The target is a Mu-like prophage FluMu N-terminal domain-containing protein from Acetobacter, or possibly a single domain of it. The site is built mostly from beta strands, bordered by loops and a short stretch of helix.

Target sequence: MATPPKKPEIDPALEDAKKAFEGSVAVTSNGHDCVVRPGEIIVICRDPGFRRAGIEHKAMKVYKPGELKKHQLETLRTEPKLEIIEVG

The binder is a nanobody (VHH), starting from: QLQLVESGGGLVQAGGSLRLSCTASGFTYLMGWFRQGPGKEREFVASILRRSGFLYYADSVKGRFTISRDNAKNTLYLQMNSLKSEDTAVYYCATPSRRIVRINDAENYDYWGKGTRVTVSS

In silico complex, binder last:
């Protein structure tokens, strides 16, 4: 009696992780490679080391929800040296 | 007056490849691709920032799709590999008129092409 071959296994933990990342955006450029979740904010600075809103900015940083205060975001959004991208 | 014209859509078998193009009639600081499948809302696919060159991908297409642009031709490309039936959709090129707040939110984009249909057969 031959044992039937096992069906390909789908890892349930992997499927749950994929669902948690729905709506996420992958960002790649100039050695940066990350995944940004909904509610997170990407701040890109073309002049690393530049200070604004109490922050010394890197070339790129992803902020979690609430990490930037409203007044910081308002200030950063007006700064020509910064690109502010949200993921919704 | 900004016009976006997509091309390159068609019928392709699952696992196949297709390259979409979008030509803009003027200056754009950010261009992106969205798609709308049957019975679904328009969803973000990929975008590229002109100044920084940063590339943004929906998680569902990362590793399979590649966005690029030719600034001399004001043309945006989407190379689609390893196509799946769930990639079947009308693909739209889009650009905002103002500073965008949410890159993956279609309501933040003001100029849209007419779309090009991609059908992936099993």

Nothing here is measured in the lab: all structures and binding effects are computed. Numbering runs sequentially along each chain, not by an antibody scheme, and residues belong to the binder unless marked as the target's. Each mutant is compared with the baseline, the best design so far. The first baseline is the starting nanobody, which cannot be placed reliably on the target.

Q: What does S52T/F54V/V101I do?

A: Predicted affinity rises sharply, and this mutant becomes the baseline. A defined pose emerges, with T52 against target R46 and V54 against target S29 and I44. I101 touches target E86 and hydrogen-bonds to it backbone to backbone, as paired strands do. All three new residues are beta-branched and may favor an extended backbone, but no single mutation can be credited.

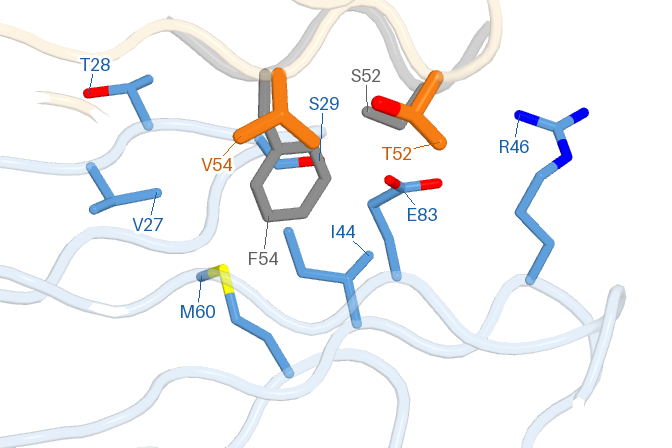
F54V and S52T near target S29, I44 and R46, with old side chains in gray, new ones in orange and target residues in blue. Each close-up shows one of several predicted models, with close polar atoms joined by dashes; only those that persist from model to model count as bonds in the text.

Q: How does P96G/I101L/N104G fare?

A: It scores far below the baseline and is discarded. The pose becomes uncertain. In the baseline, P96 has no steady contact, I101 pairs with target E86, and N104 hydrogen-bonds to the backbone of target G23 and G88 while touching target V25 and V87. Glycine removes that amide and may loosen the loop, though the mutations cannot be separated here.

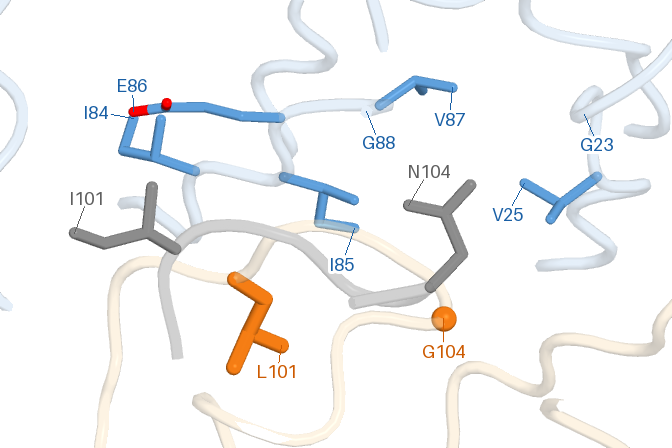
I101L and N104G near target G23, V25, E86 and G88.

Q: What is the effect of Y56F?

A: It is computed to be favorable and joins the baseline. Both rings lie against target V25, V27 and I85, so the likely benefit is removing a polar hydroxyl from a hydrophobic patch. The gain comes even though D59 loses its packing and backbone hydrogen bond with target S24.

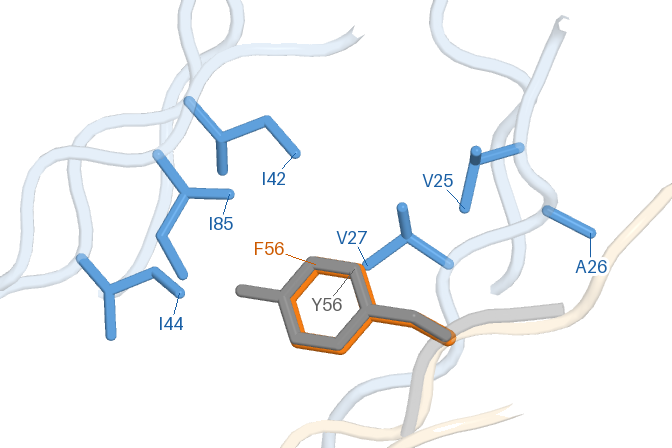
Y56F near target V25, V27, I42 and I85.

Q: What happens with F56Y/P96L/N104V?

A: The calculation strongly disfavors it, so the baseline stands. No reliable pose remains. F56Y returns the hydroxyl to the ring that sat on the hydrophobic patch, and the valine side chain at 104 cannot hydrogen-bond to target G23 or G88. P96 had no steady contact, but replacing it could alter the loop's shape.

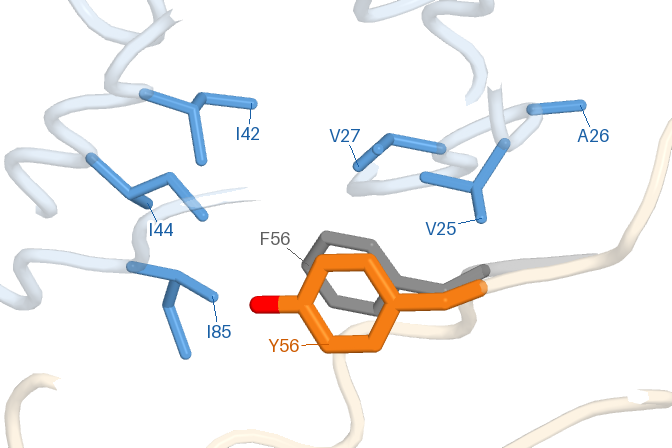
F56Y beside target V25, V27, I42 and I85.

Q: How does I100S compare?

A: It is superior by the score and is carried forward. I100 only grazes target I84 and I85, whereas S100 rests against target R77 and I84 and hydrogen-bonds to that arginine. Nearby, I101 gains backbone pairing with target I84, and R99 reaches target E83. Serine appears to seat this loop more closely.

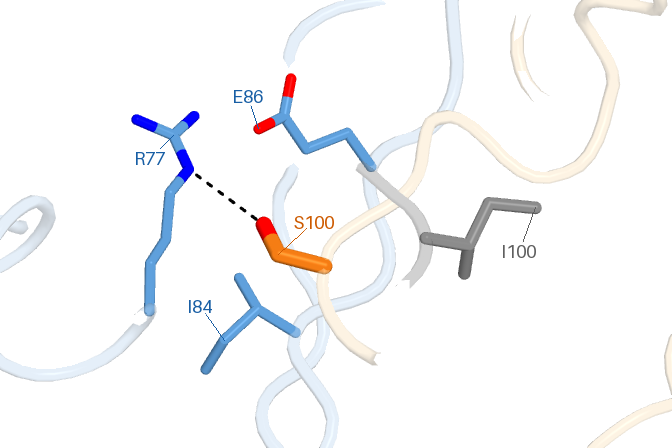
I100S near target R77, I84 and E86, with the old binder laid onto the new pose.

Q: What does L55I do?

A: Predicted affinity hardly moves, and L55 stays. Isoleucine gives up leucine's packing against target T28 but keeps the backbone hydrogen bond to it, while L49 gains contact with target E83. The backbone may matter more here than the exact aliphatic shape.

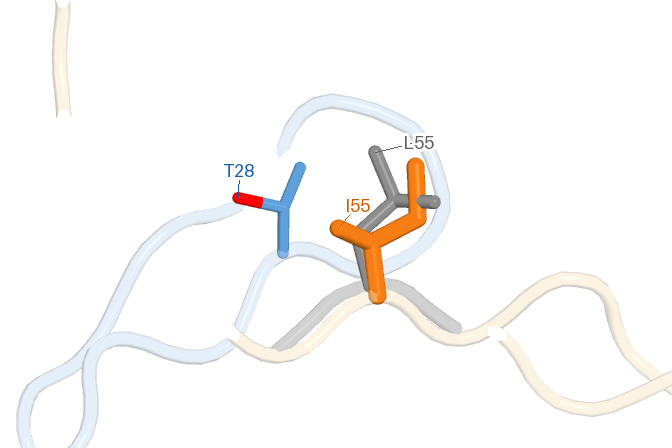
L55I beside target T28.

Q: What comes of F56Y/S100T/N104G?

A: Predicted affinity falls steeply, and the mutant is dropped. It has no dependable placement. The mutations alter the ring on the hydrophobic patch, the serine bonded to target R77, and the amide bonded to target G23 and G88. Tyrosine at 56 is already the lower-scoring choice, but each mutation's share is unknown.

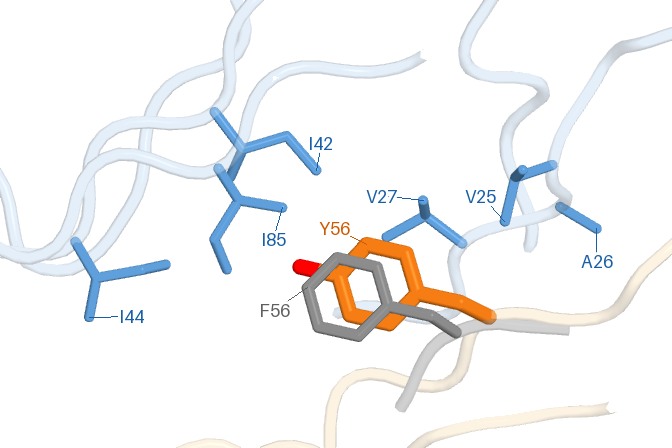
F56Y with target V25, V27, I42 and I85.

Q: How does V54F/F56Y/I103L fare?

A: It is far inferior by the score and is not kept. The pose shifts: residue 54 leaves target S29 and I44 for target M60, and residue 56 retains only target I42. L103 keeps its contacts with target I85 and E86 but loses target V25. I101 gains target I85, while R51 loses its bonds to target P80 and E83, and T52 leaves target I44. Together the mutations seem to spoil the hydrophobic fit.

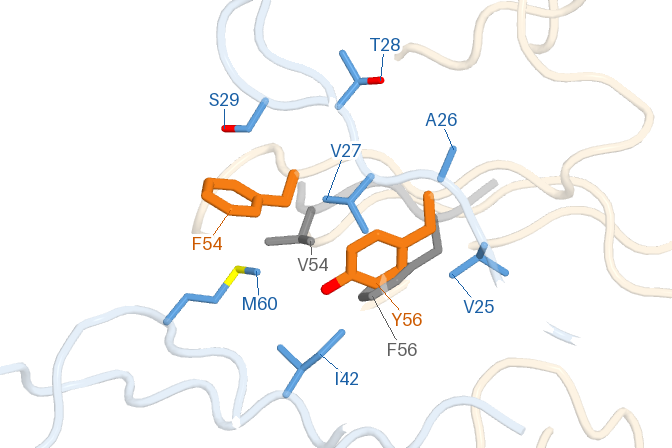
V54F and F56Y near target V27, S29, I42 and M60.

Q: What is the effect of L49Y/R51P/S100F?

A: It scores about level with the baseline, which is retained. Y49 keeps leucine's contact with target I44 and adds target R46 and E83. P51 still touches target R46 but lacks arginine's bonds to target P80 and E83, and R99 now forms the salt bridge to that glutamate. F100 trades the hydrogen bond to target R77 for packing on target E86, and I101 loses its pairing with target I84. Gains and losses plausibly cancel.

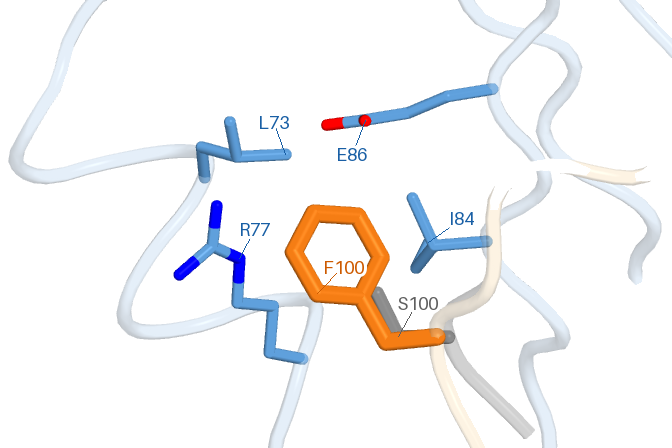
S100F near target L73, R77, I84 and E86.

Q: What happens with V54Y?

A: The calculation is essentially indifferent, so V54 remains. Tyrosine keeps valine's contacts with target S29 and I44 and adds target M60. S100 switches its hydrogen bond from target R77 to the backbone of target I84, while R51 loses its salt bridge and K62 its hydrogen bond to target T28. Since a ring is tolerated, bulk at 54 alone probably does not explain the result of V54F/F56Y/I103L.

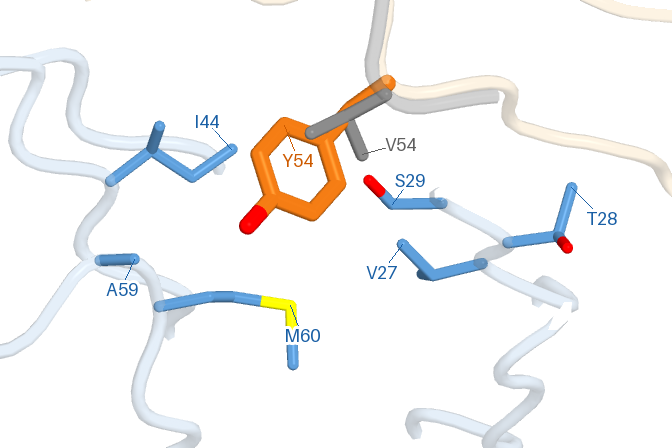
V54Y near target S29, I44 and M60.

Q: How does R51Q compare?

A: It is computed to be about neutral and is not adopted. R51 forms a salt bridge with target E83 and a hydrogen bond to the backbone of target P80, but sits close to the like charge of target R46. Glutamine gives up those bonds and hydrogen-bonds to target R46 instead, so relief of repulsion may offset the loss.

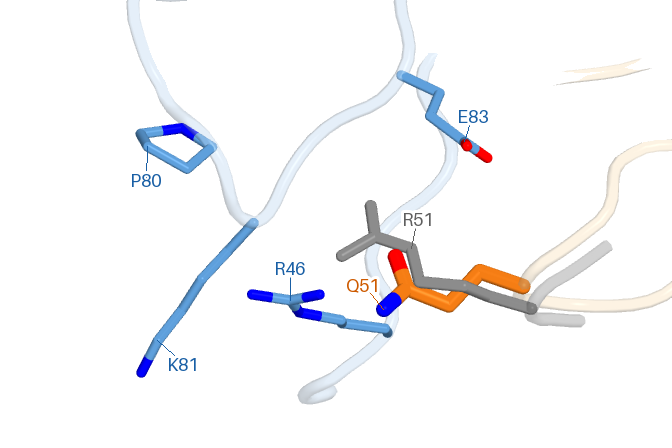
R51Q near target R46, P80 and E83.

Q: What does L55W do?

A: Predicted affinity falls, and leucine is kept. Tryptophan preserves the contacts with target T28 and adds target S29, while I101 gains target I85. However, R51 and R99 lose hydrogen bonds to the backbone of target P80 and L82, respectively. The large ring may unsettle other parts of the interface.

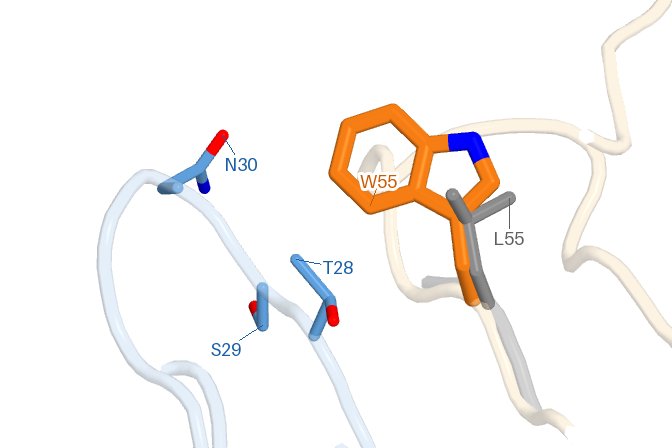
L55W beside target T28, S29 and N30.

Q: What comes of L49I/F56E/I103F?

A: It is computed to be highly unfavorable and is set aside. The binder can no longer be placed with confidence. In the baseline, L49 touches target I44, while F56 and I103 share target V25 and I85. Burying a glutamate there is probably costly, and a ring at 103 may crowd the patch, but neither effect is isolated.

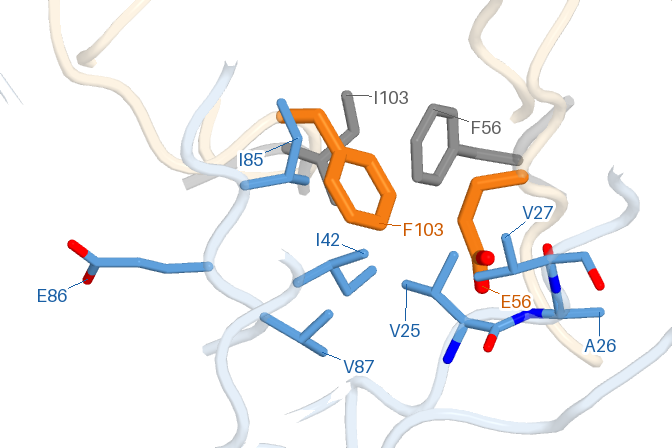
I103F and F56E near target V25, V27 and I85, with the mutant laid onto the baseline's pose.

Q: What is the effect of Y29H?

A: The score is much the same, and Y29 stays. Tyrosine makes no lasting contact, and histidine merely brushes target E83. L49 gains contact with that glutamate as R99 loses it, and R51 loses its bonds to target P80 and E83. Binder position 29 appears peripheral.

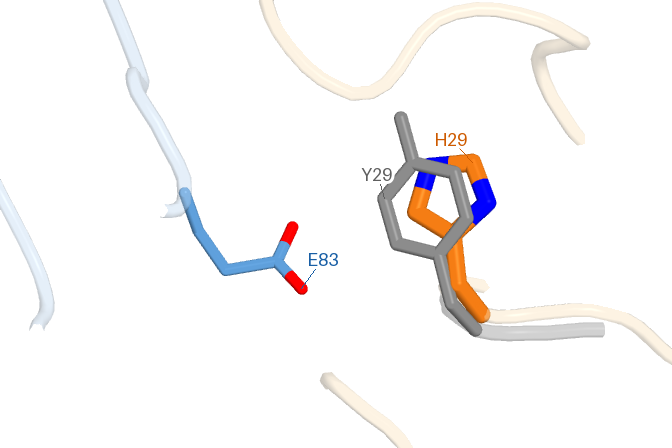
Y29H near target E83.

Q: How does S100R fare?

A: Predicted affinity holds roughly steady, leaving the baseline unchanged. Arginine gains a salt bridge with target E86 but replaces serine's hydrogen bond to target R77 with a close approach of like charges. The R51 salt bridge, R99's contact with target E83 and I101's pairing with target I84 also go, while L49 gains target E83. The exchange seems to balance.

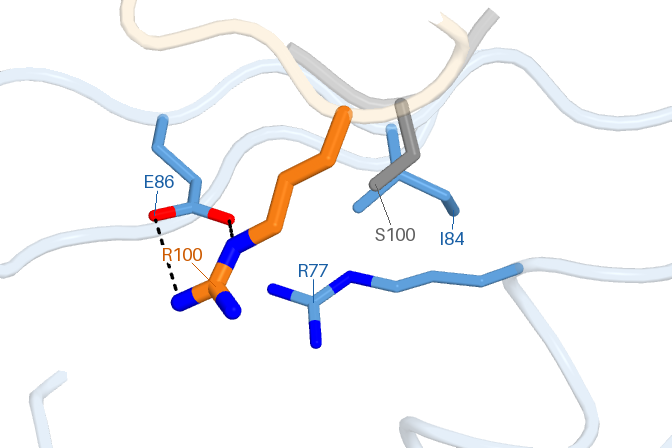
S100R near target R77, I84 and E86.

Q: What happens with I101L?

A: It scores on a par with the baseline, so I101 remains. Either residue pairs with target I84 and E86 through its backbone, and the mutant adds contacts from L49 to target E83 and from T52 to target R46. This tolerance points toward the glycines as the trouble in P96G/I101L/N104G, although the baseline differs.

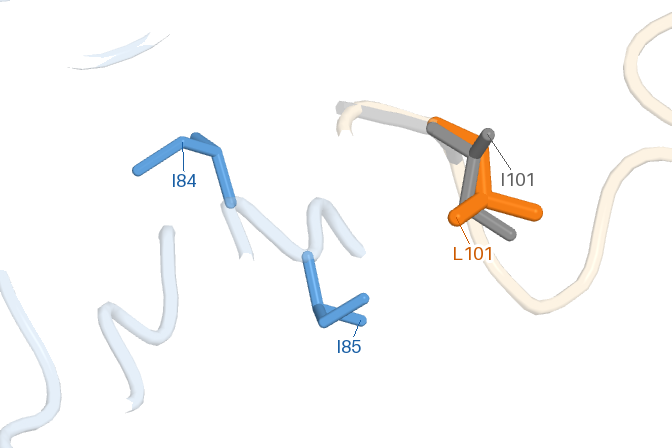
I101L beside target I84 and I85.

Q: How does I101Y/I103W/N104Y compare?

A: It is heavily disfavored by the calculation and rejected. No trustworthy pose is found. The original residues pair with target I84 and E86, cover target V25 and I85, and hydrogen-bond to target G23 and G88. Three large rings probably overfill this closely fitted stretch.

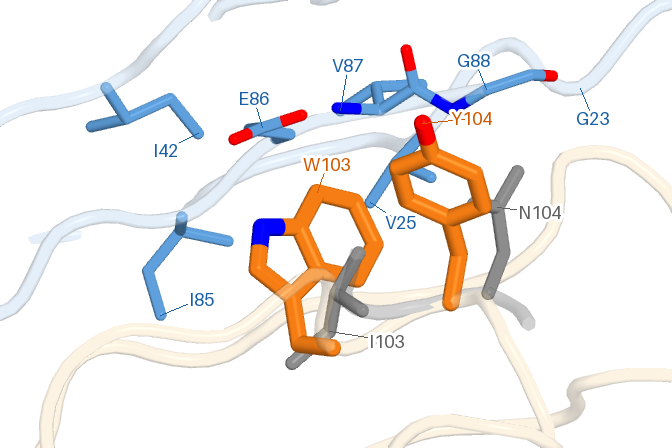
N104Y and I103W near target G23, V25, I85 and G88, with the mutant laid onto the baseline's pose.

The best design overall carries S52T/F54V/Y56F/I100S/V101I. It scores far above the start and has a confidently predicted interface.

Final sequence: QLQLVESGGGLVQAGGSLRLSCTASGFTYLMGWFRQGPGKEREFVASILRRTGVLFYADSVKGRFTISRDNAKNTLYLQMNSLKSEDTAVYYCATPSRRSIRINDAENYDYWGKGTRVTVSS

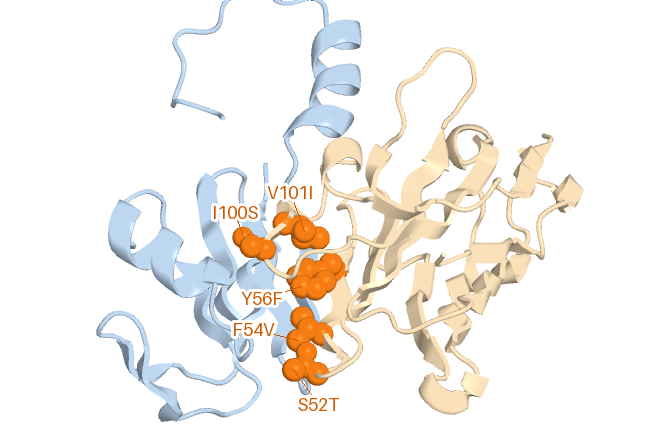
The final complex, with the target in pale blue, the binder in pale orange and side chains that differ from the start as orange spheres.

The predictions favor a binder that pairs with the target's strands and covers the hydrophobic surface beside them. L55 and Y57 bond through their backbones to target T28 and A26, while R99, I101 and I103 do so along target I84 to E86. R102 adds a salt bridge to target E86. On the patch formed by target V25, V27, I42 and I85, phenylalanine is favored over tyrosine at binder position 56, with I103 alongside. L49, T52 and V54 cover target I44.

At binder position 100, serine is favored over isoleucine, yet arginine does about as well, as does phenylalanine in combination. All three lie against target R77, which may matter more than any particular bond. Binder position 51 accepts arginine or glutamine, 54 accepts valine or tyrosine, and 55 and 101 accept leucine or isoleucine.

The predictions argue against tryptophan at binder position 55, and against a hydroxyl or, probably, a charge at 56. They also support keeping the aliphatic I103 and the hydrogen-bonding N104: every mutant replacing either scores far below its baseline, though always with other mutations present.